# Changes to a minibinder against CB1 cannabinoid receptor-interacting protein 1

The target was vertebrate CB1 cannabinoid receptor-interacting protein 1.

Target sequence: MGDIPGLVRISVSLRIQPNDGAVYFKVDGQRFGQNRTIKLLTGAKYKIEVSLRPGTVQATTMGIGGVNVPLEEKSRDAQVASYTGIYDTEGVPHTKSGERQPIQVNMQFNDIGVFETVWQVKFYNYHKRDHCQWGNSFGSIEYECKPNETRSLMWINKETFH

Starting minibinder: PSVDELLDILERENERLARFVEEVRREARRARSEREKERLLARYYPRLMRFVRRMNRYFDEAKRQRMTEEQKERLKQLRIRQYNVQDEFSDL

Predicted starting complex, target first:
């Protein structure tokens, strides 16, 4: 018998490999919180780090835009569990001018449900890699979540870019 | 210069940047091939970056001064406008 947390904090970071480069977003000028577009390169590998609080929370897999991102445990204590994975954008077409792509993001957890959200993304091809950096860098995206009563999925209370 | 003066300068710089990008767009539409357009954009890229570097100096100066919350919000909106205009260039 383990305590199931009433609140889960999920932090996701992305770093472009091999040099752990920053990832950027652009604000679209909208007054609502769905106005941030994450800027990614096609044909690139992104190191994904996931931190889960409390440290009793276990994740197994993550999906980003239909791409499976297996998670491997990096560390764990009572307060936080950390995982790492690789998101590979090989084969993802660049985003057409003036468009954004909604990308489904999900994460499976043991015994407390599924986390699901949507990222707005613009994919750049390599020759526009400098353009991909025109924006605000961020270290992570933090989600405050509550498992539902049946523990089948999580409610997202808050999303914050750091 | 005062924070208000710097904010006014940045507003004018954003207007100039937008006009520059629109002129580049008009020239890019006249290109006869994708290769010709790419060469044109590469020739304009250093001028775009001159705008960006100059604006960054004004942003940095404003940030070194004490700002009211209204001034901080105005600075934030000016940066958002700048990145949106840069994105328009990127989409050419």
């Amino acid at each position: 018998m383990g305590d199931i947390p009433g609140l889960v904090r999920i932090s996701v970071s992305l770093r472009i490999q091999p040099n752990d480069g920053a990832v950027y977003f652009k604000v679209d000028g909208q007054r609502f919180g769905q106005n941030r577009t994450i800027k990614l390169l096609t044909g690139a590998k992104y190191k994904i780090e996931v931190s889960l609080r409390p440290g009793t929370v276990q994740a197994t897999t993550m999906g980003i835009g239909g791409v499976n991102v297996p998670l491997e445990e990096k560390s764990r204590d009572a307060q936080v569990a950390s995982y790492t994975g690789i998101y590979d954008t090989e084969g993802v077409p660049h985003t057409k001018s003036g468009e954004r792509q909604p990308i489904q993001v999900n994460m499976q957890f043991n015994d407390i449900g599924v986390f699901e959200t949507v990222w707005q993304v613009k994919f750049y091809n390599y020759h526009k890699r400098d353009h991909c950096q025109w924006g605000n860098s961020f270290g992570s995206i933090e989600y405050e979540c509550k498992p539902n009563e049946t523990r089948s999925l999580m409610w997202i209370n808050k999303e914050t870019f750091h | 210069p005062s924070v208000d003066e710097l904010l006014d300068i940045l507003e004018r710089e954003n207007e100039r940047l937008a006009r520059f990008v629109e002129e580049v767009r008009r020239e890019a539409r006249r290109a006869r091939s994708e290769r010709e357009k790419e060469r044109l954009l590469a020739r304009y890229y250093p001028r775009l970056m001159r705008f960006v570097r100059r604006m960054n100096r004004y942003f940095d100066e404003a940030k070194r001064q004490r700002m009211t919350e209204e001034q901080k919000e105005r600075l934030k909106q000016l940066r958002i406008r700048q990145y949106n205009v840069q994105d328009e260039f990127s989409d050419l």

All structures and binding outcomes here were computed, and none was measured experimentally.

1. What Tyr45→His/Gln86→Trp/Ser90→Tyr did to predicted binding was weaken it greatly. In the starting binder, Tyr45 on the second helix and Gln86 and Ser90 on the third all lay against the target's Trp134. Ser90 also hydrogen-bonded to target His131 and, through the backbone, to Lys128. The variant could not be placed reliably. Two much larger rings may have crowded this patch, though the changes could not be judged separately.

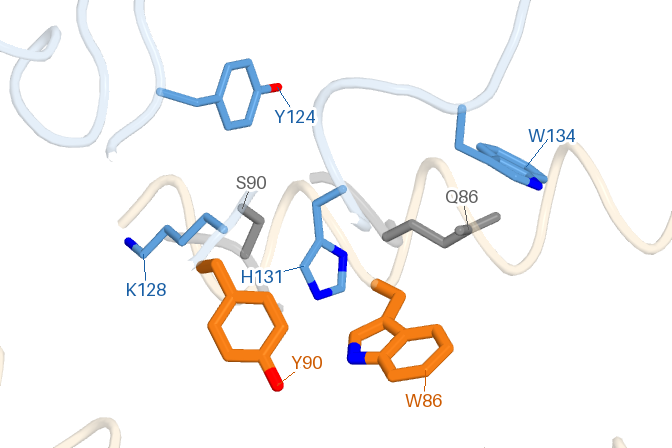
Ser90→Tyr and Gln86→Trp near target Lys128, His131 and Trp134, with old side chains gray, new ones orange and target residues blue. Dashes in these pictures mark polar contacts in a single prediction; some don't hold up in repeat predictions, and the text doesn't count them.

2. Following Tyr83→Phe/Gln86→Leu/Phe89→Tyr, the binder was predicted to bind far more weakly. All three original side chains touched target Trp134, and Tyr83 also hydrogen-bonded to the backbone of target Gly135. Phenylalanine lacks the tyrosine hydroxyl, but with no dependable model of the complex, that loss could not be singled out.

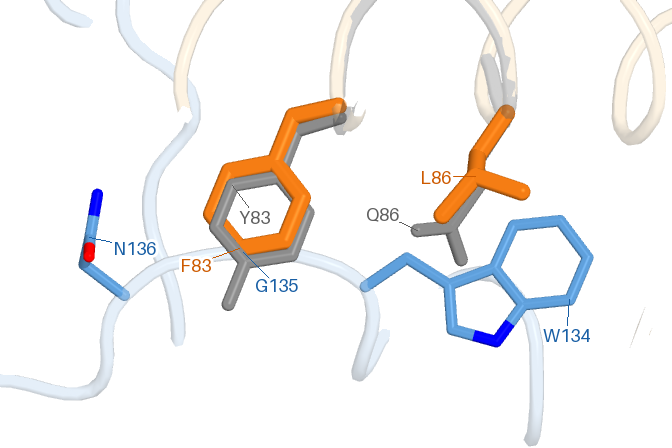
Tyr83→Phe and Gln86→Leu, overlaid on the earlier pose, near target Trp134, Gly135 and Asn136.

3. It seemed from the prediction that Asn84→Gln/Phe89→Asn was highly unfavorable to binding. Binder Asn84 had hydrogen-bonded to target Lys26, and glutamine carries the same amide one carbon farther out. The other change replaced a ring beside target Trp134 with a small polar group. Either could have contributed, and no clear binding mode emerged.

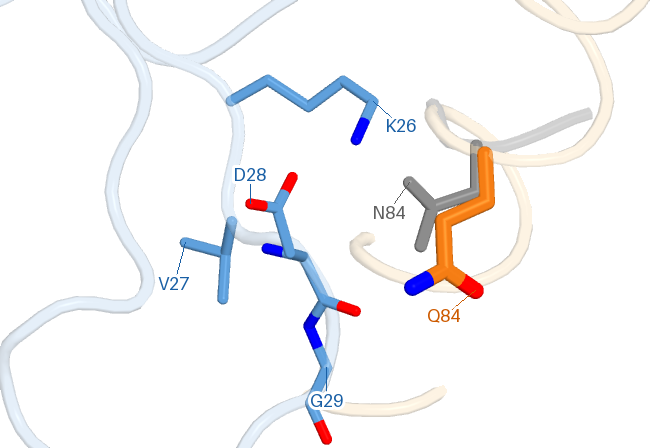
Asn84→Gln, overlaid on the earlier pose, near target Lys26, Val27, Asp28 and Gly29.

4. The Leu7→Gln/Tyr83→Thr variant looked, by computation, like a much worse binder than the working design, still the starting sequence. Its placement was uncertain. Threonine may have been too short to cover target Trp134 and Gly135 as Tyr83 had. Leu7, on the binder's first helix, had no regular target contact, although a polar replacement might have disturbed the fold.

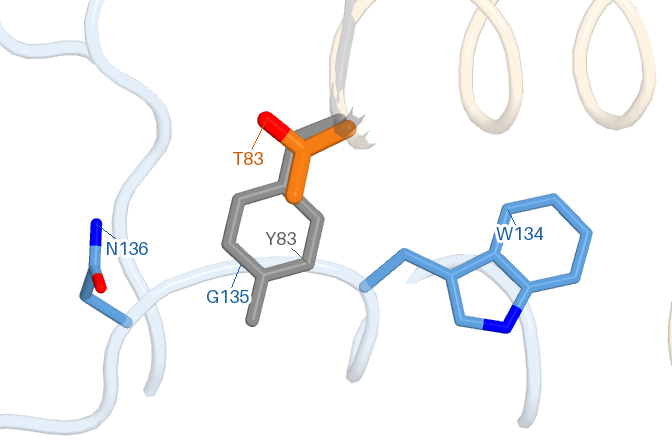
Tyr83→Thr, overlaid on the earlier pose, near target Trp134, Gly135 and Asn136.

5. For Asn84→Trp/Ser90→Val, predicted binding was much lower. Both changes put hydrophobic bulk where a small polar residue had made a hydrogen bond, Asn84 to target Lys26 and Ser90 to target His131. Those losses were a plausible cause, but the variant gave no trustworthy pose to check.

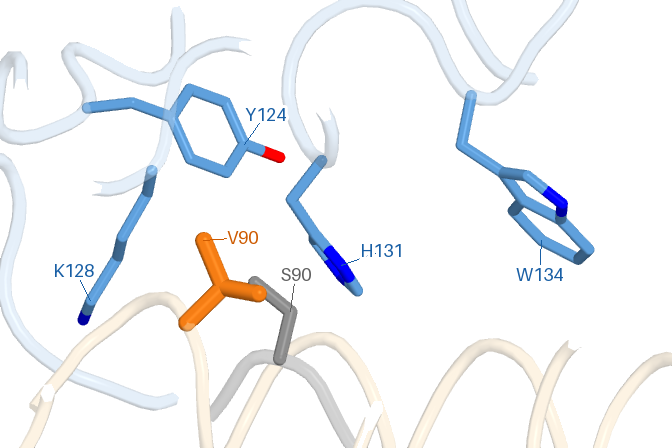
Ser90→Val near target Tyr124, Lys128, His131 and Trp134.

6. What Arg81→Glu/Asp87→Glu did to predicted binding was strengthen it, and this variant became the working design. Binder Asp87 had rested against target Lys26, formed a salt bridge with Lys122 and hydrogen-bonded to Tyr124. The longer Glu87 kept all of that and added a salt bridge to target Lys39, while binder Phe89 lost touch with target Trp134. Neither residue at 81 made a consistent contact. Both the extra reach and the more negative charge may have suited this lysine-rich surface.

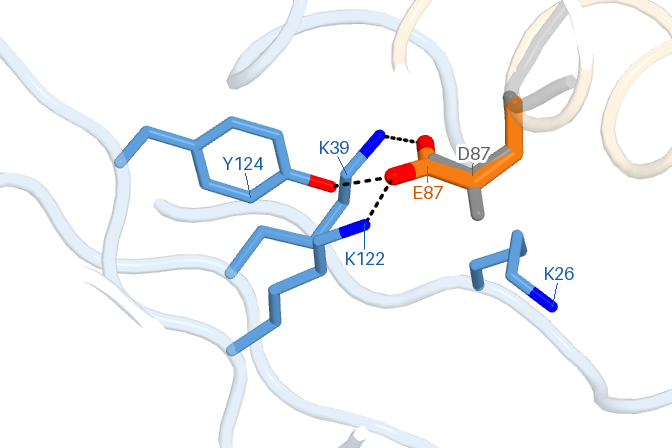
Asp87→Glu among target Lys26, Lys39, Lys122 and Tyr124.

7. Following Tyr45→Trp/Gln77→Ala/Asp91→Glu, expected binding was far weaker, and the complex was poorly defined. Binder Tyr45 had leaned on target Trp134, and binder Gln77 had made a hydrogen bond to target Gln34 that an alanine side chain cannot. Asp91, near the binder's C-terminus, had hydrogen-bonded to the target's Ser97–Gly98 loop and paired with its Lys122. Glutamate preserved the charge but may have upset that geometry.

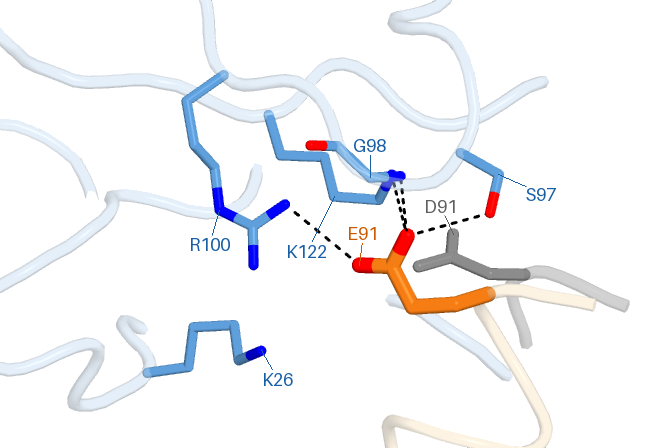
Asp91→Glu near target Ser97, Gly98, Arg100 and Lys122.

8. It seemed that Tyr83→Arg/Asn84→Tyr/Ser90→Ala, placed in the working design, was very unfavorable to modelled binding. No convincing pose resulted. Arginine brought positive charge toward an already basic surface, and tyrosine replaced a compact amide that had hydrogen-bonded to target Lys26 and the Val27 backbone. Alanine removed the serine hydroxyl beside target His131. Any of these could have mattered.

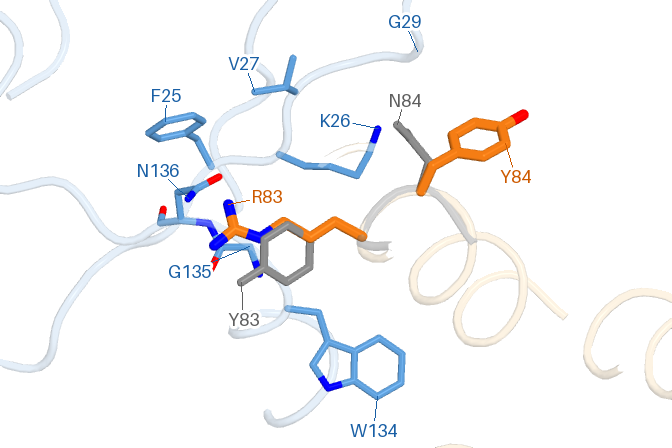
Asn84→Tyr and Tyr83→Arg, overlaid on the earlier pose, near target Lys26, Val27, Trp134 and Gly135.

9. The Glu13→Ile/Tyr83→Phe/Ser90→Tyr variant looked like a far poorer binder than the working design in the prediction, and its position on the target was unresolved. Binder Glu13 had no lasting target contact. The other changes revisited the hydrogen bonds to target Gly135 and His131. Each had already appeared in a much weaker variant, but neither had been tested alone.

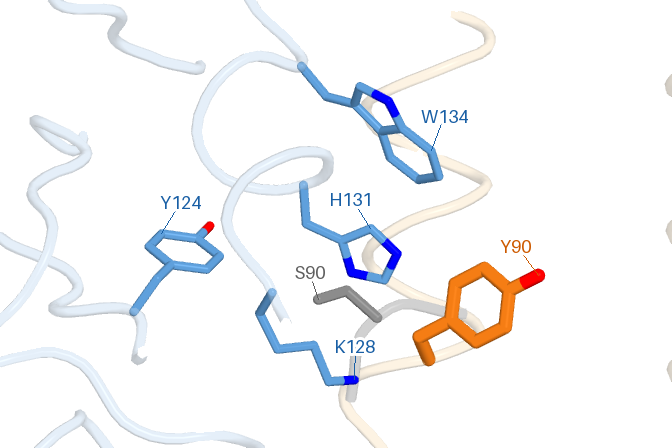
Ser90→Tyr near target Tyr124, Lys128, His131 and Trp134.

10. For Arg29→Ala/Tyr83→Leu/Asn84→Asp, predicted binding was higher, and all three changes were carried forward. Leu83 gave up the hydrogen bond to target Gly135, evidently dispensable here, but still covered target Trp134 and Gly135 and now touched Lys26. Asp84 turned the hydrogen bond with target Lys26 into a salt bridge, and its backbone partner shifted from target Val27 to Gly29. Binder Glu88 gained a salt bridge to target Arg31, while binder Ser90 slipped off target Trp134. Binder position 29 made no steady contact before or after. Better charge pairing was a likely contributor, though no change was isolated.

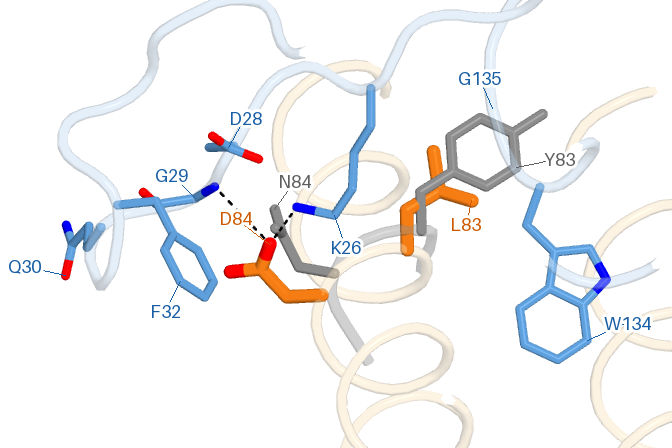
Asn84→Asp and Tyr83→Leu near target Lys26, Gly29, Trp134 and Gly135.

11. What Leu48→Val/Asp91→Glu did to computed binding was weaken it sharply, leaving no reliable pose. Leu48, on the binder's second helix, had pressed against target Trp134, which the shorter valine might not reach. Lengthening binder Asp91 again risked its close fit to target Ser97, Gly98 and Lys122.

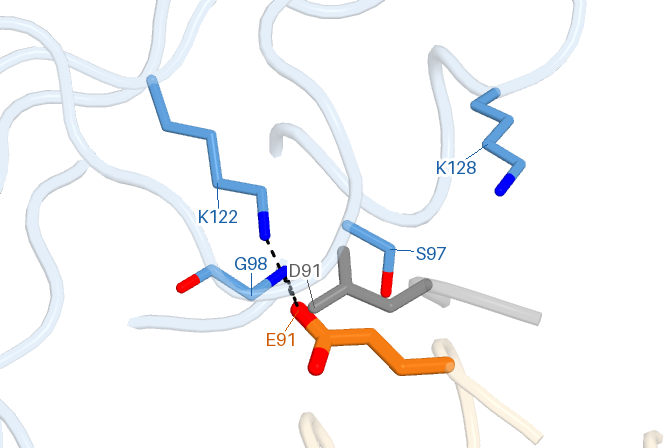
Asp91→Glu near target Ser97, Gly98, Lys122 and Lys128.

12. Following Asp84→Asn/Asp91→Glu, the binder was expected to bind much more weakly, and it could not be positioned with confidence. Restoring asparagine removed the charge that had paired with target Lys26. Earlier designs had adopted a defined pose with Asn84, however, so suspicion fell more on Glu91 beside the target's Ser97–Gly98 loop. That remained an inference, since Glu91 always came with other changes.

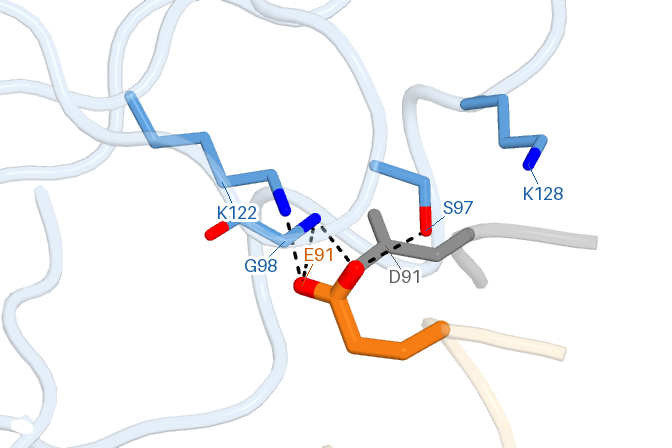
Asp91→Glu beside target Ser97, Gly98, Lys122 and Lys128.

13. It seemed that Lys76→Glu/Gln86→Met was favorable to predicted binding, and the variant became the working design. Met86 lay against target Trp134 as glutamine had, and its flexible, nonpolar side chain plausibly suited the indole better. Position 76 made no steady contact either way, though the binder became more negative. Binder Arg79 gained a hydrogen bond to the target's Gly135 backbone. Binder Glu87 traded its contacts with target Lys39 and Tyr124 for a salt bridge to Lys26, despite coming near the like-charged target Asp28.

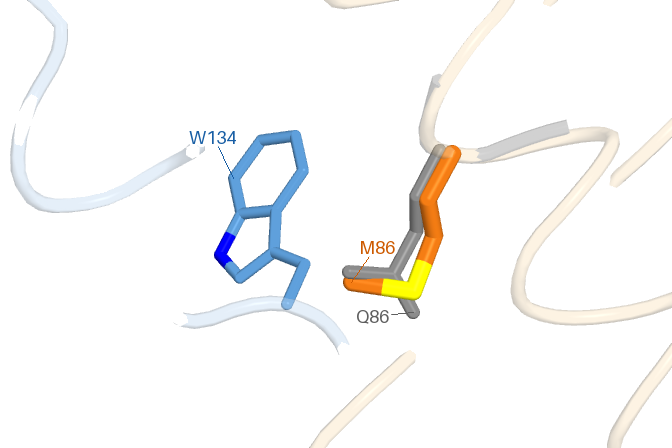
Gln86→Met beside target Trp134.

14. The Leu83→Phe/Glu87→Asp variant looked like a much worse binder than the working design in the prediction. Phe83 touched the same target residues as leucine, namely Lys26, Trp134 and Gly135. Asp87 kept salt bridges to target Arg100 and Lys122, but lost the one to Lys26 and the packing against Phe32 and Lys122. Binder Arg79 also let go of target Gly135, and binder Glu81 lost a salt bridge it had by then formed with target Arg31. The shorter acid probably reached less well, and the ring may have nudged the helix.

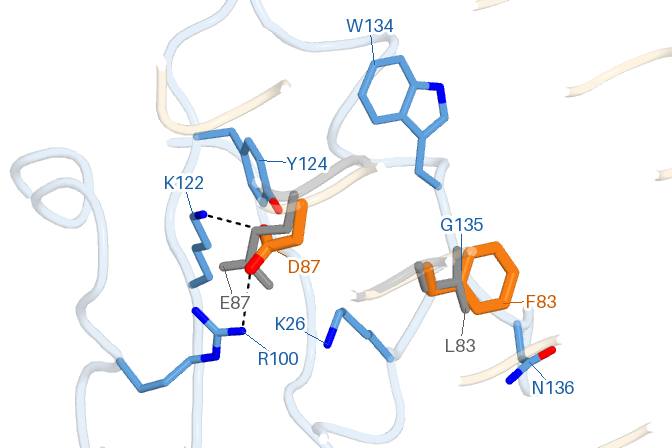
Glu87→Asp and Leu83→Phe near target Lys26, Arg100, Lys122 and Trp134.

15. For Glu81→Tyr/Glu87→Ile, modelled binding was far lower, with no credible pose. Binder Glu81 had paired with target Arg31, and binder Glu87 with target Lys26, Arg100 and Lys122. Neither replacement can form a salt bridge, so the variant probably left much of this basic surface without a partner.

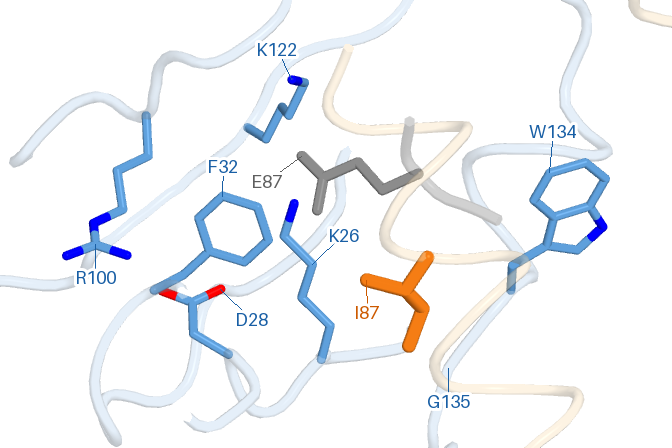
Glu87→Ile near target Lys26, Phe32, Arg100 and Lys122.

16. What Met86→Asn/Glu88→Asp did to predicted binding was weaken it substantially. Asn86 still touched target Trp134, but offered a smaller, more polar surface. Asp88 kept the salt bridge to target Arg31 while losing glutamate's packing against Arg31 and Phe32. Binder Glu81 lost its bridge to target Arg31, and binder Asp84 loosened its hold on that loop. Binder Glu87 regained target Lys39 and Tyr124, evidently without compensating. The shorter side chains seemed to preserve charge pairing better than close packing.

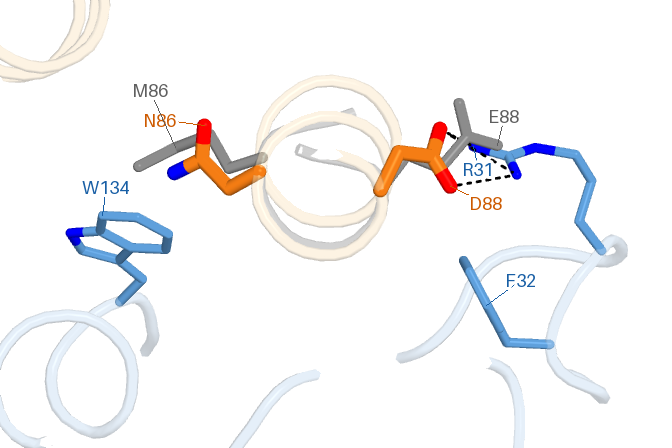
Glu88→Asp and Met86→Asn near target Arg31, Phe32 and Trp134.

17. Following Ala18→Trp/Ser90→Met, predicted binding was much weaker and the pose was indeterminate. Ala18, on the binder's first helix, had only grazed target Arg31, and tryptophan may not have fitted there. Methionine replaced the small hydroxyl side chain that had hydrogen-bonded to target His131 and again lay against Trp134. The two effects could not be separated.

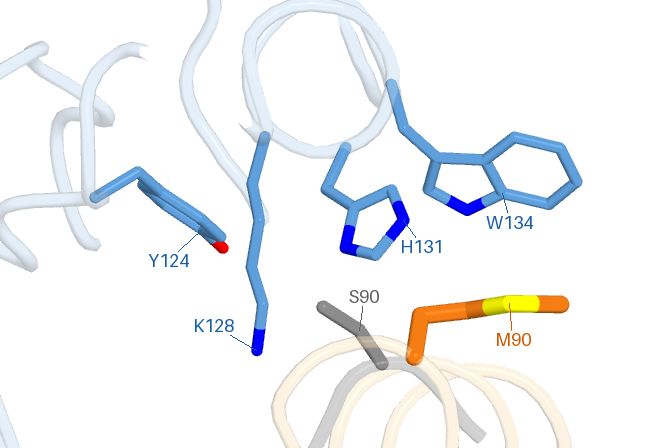
Ser90→Met near target Tyr124, Lys128, His131 and Trp134.

The best design overall was variant 13, predicted to bind far better than the start and with a confidently modelled interface. It carried Arg29→Ala/Lys76→Glu/Arg81→Glu/Tyr83→Leu/Asn84→Asp/Gln86→Met/Asp87→Glu.

Final minibinder: PSVDELLDILERENERLARFVEEVRREAARARSEREKERLLARYYPRLMRFVRRMNRYFDEAKRQRMTEEQKERLEQLRIEQLDVMEEFSDL

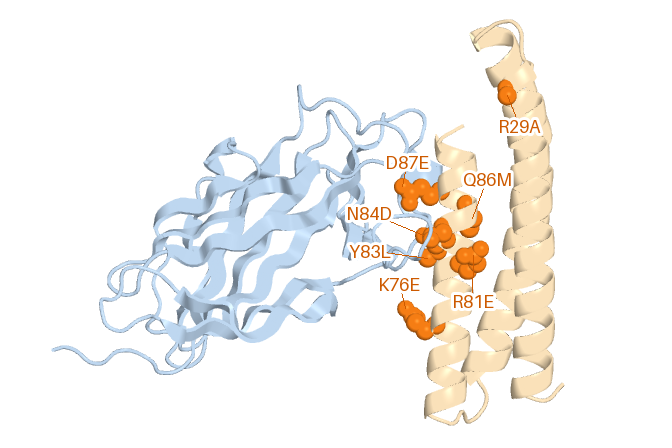
The whole final complex, with the target pale blue, the binder pale orange and side chains that differ from the start as orange spheres.

For this target, the predictions favored a third helix presenting acids to the basic surface. Binder Asp84 paired with target Lys26 and hydrogen-bonded to the Gly29–Arg31 backbone. Binder Glu87 reached target Lys26, Arg100 and Lys122, while binder Glu81 and Glu88 met target Arg31. Length appeared to matter along with charge, with glutamate preferred at 87 and 88 and aspartate at 91.

Around target Trp134, the predictions favored moderately sized nonpolar side chains at binder positions 83 and 86, specifically leucine and methionine, supported by Tyr45, Leu48 and Met49 from the second helix. Beside target His131, they favored keeping the binder's small, hydrogen-bonding Ser90, since every variant that replaced it fared far worse.

The changes to avoid, on these predictions, were bulky rings at binder positions 84, 86 and 90, phenylalanine at 83, a longer acid at 91, and loss of the acids facing the target's lysines and arginines. Because every variant combined changes, each single-position preference remained an inference.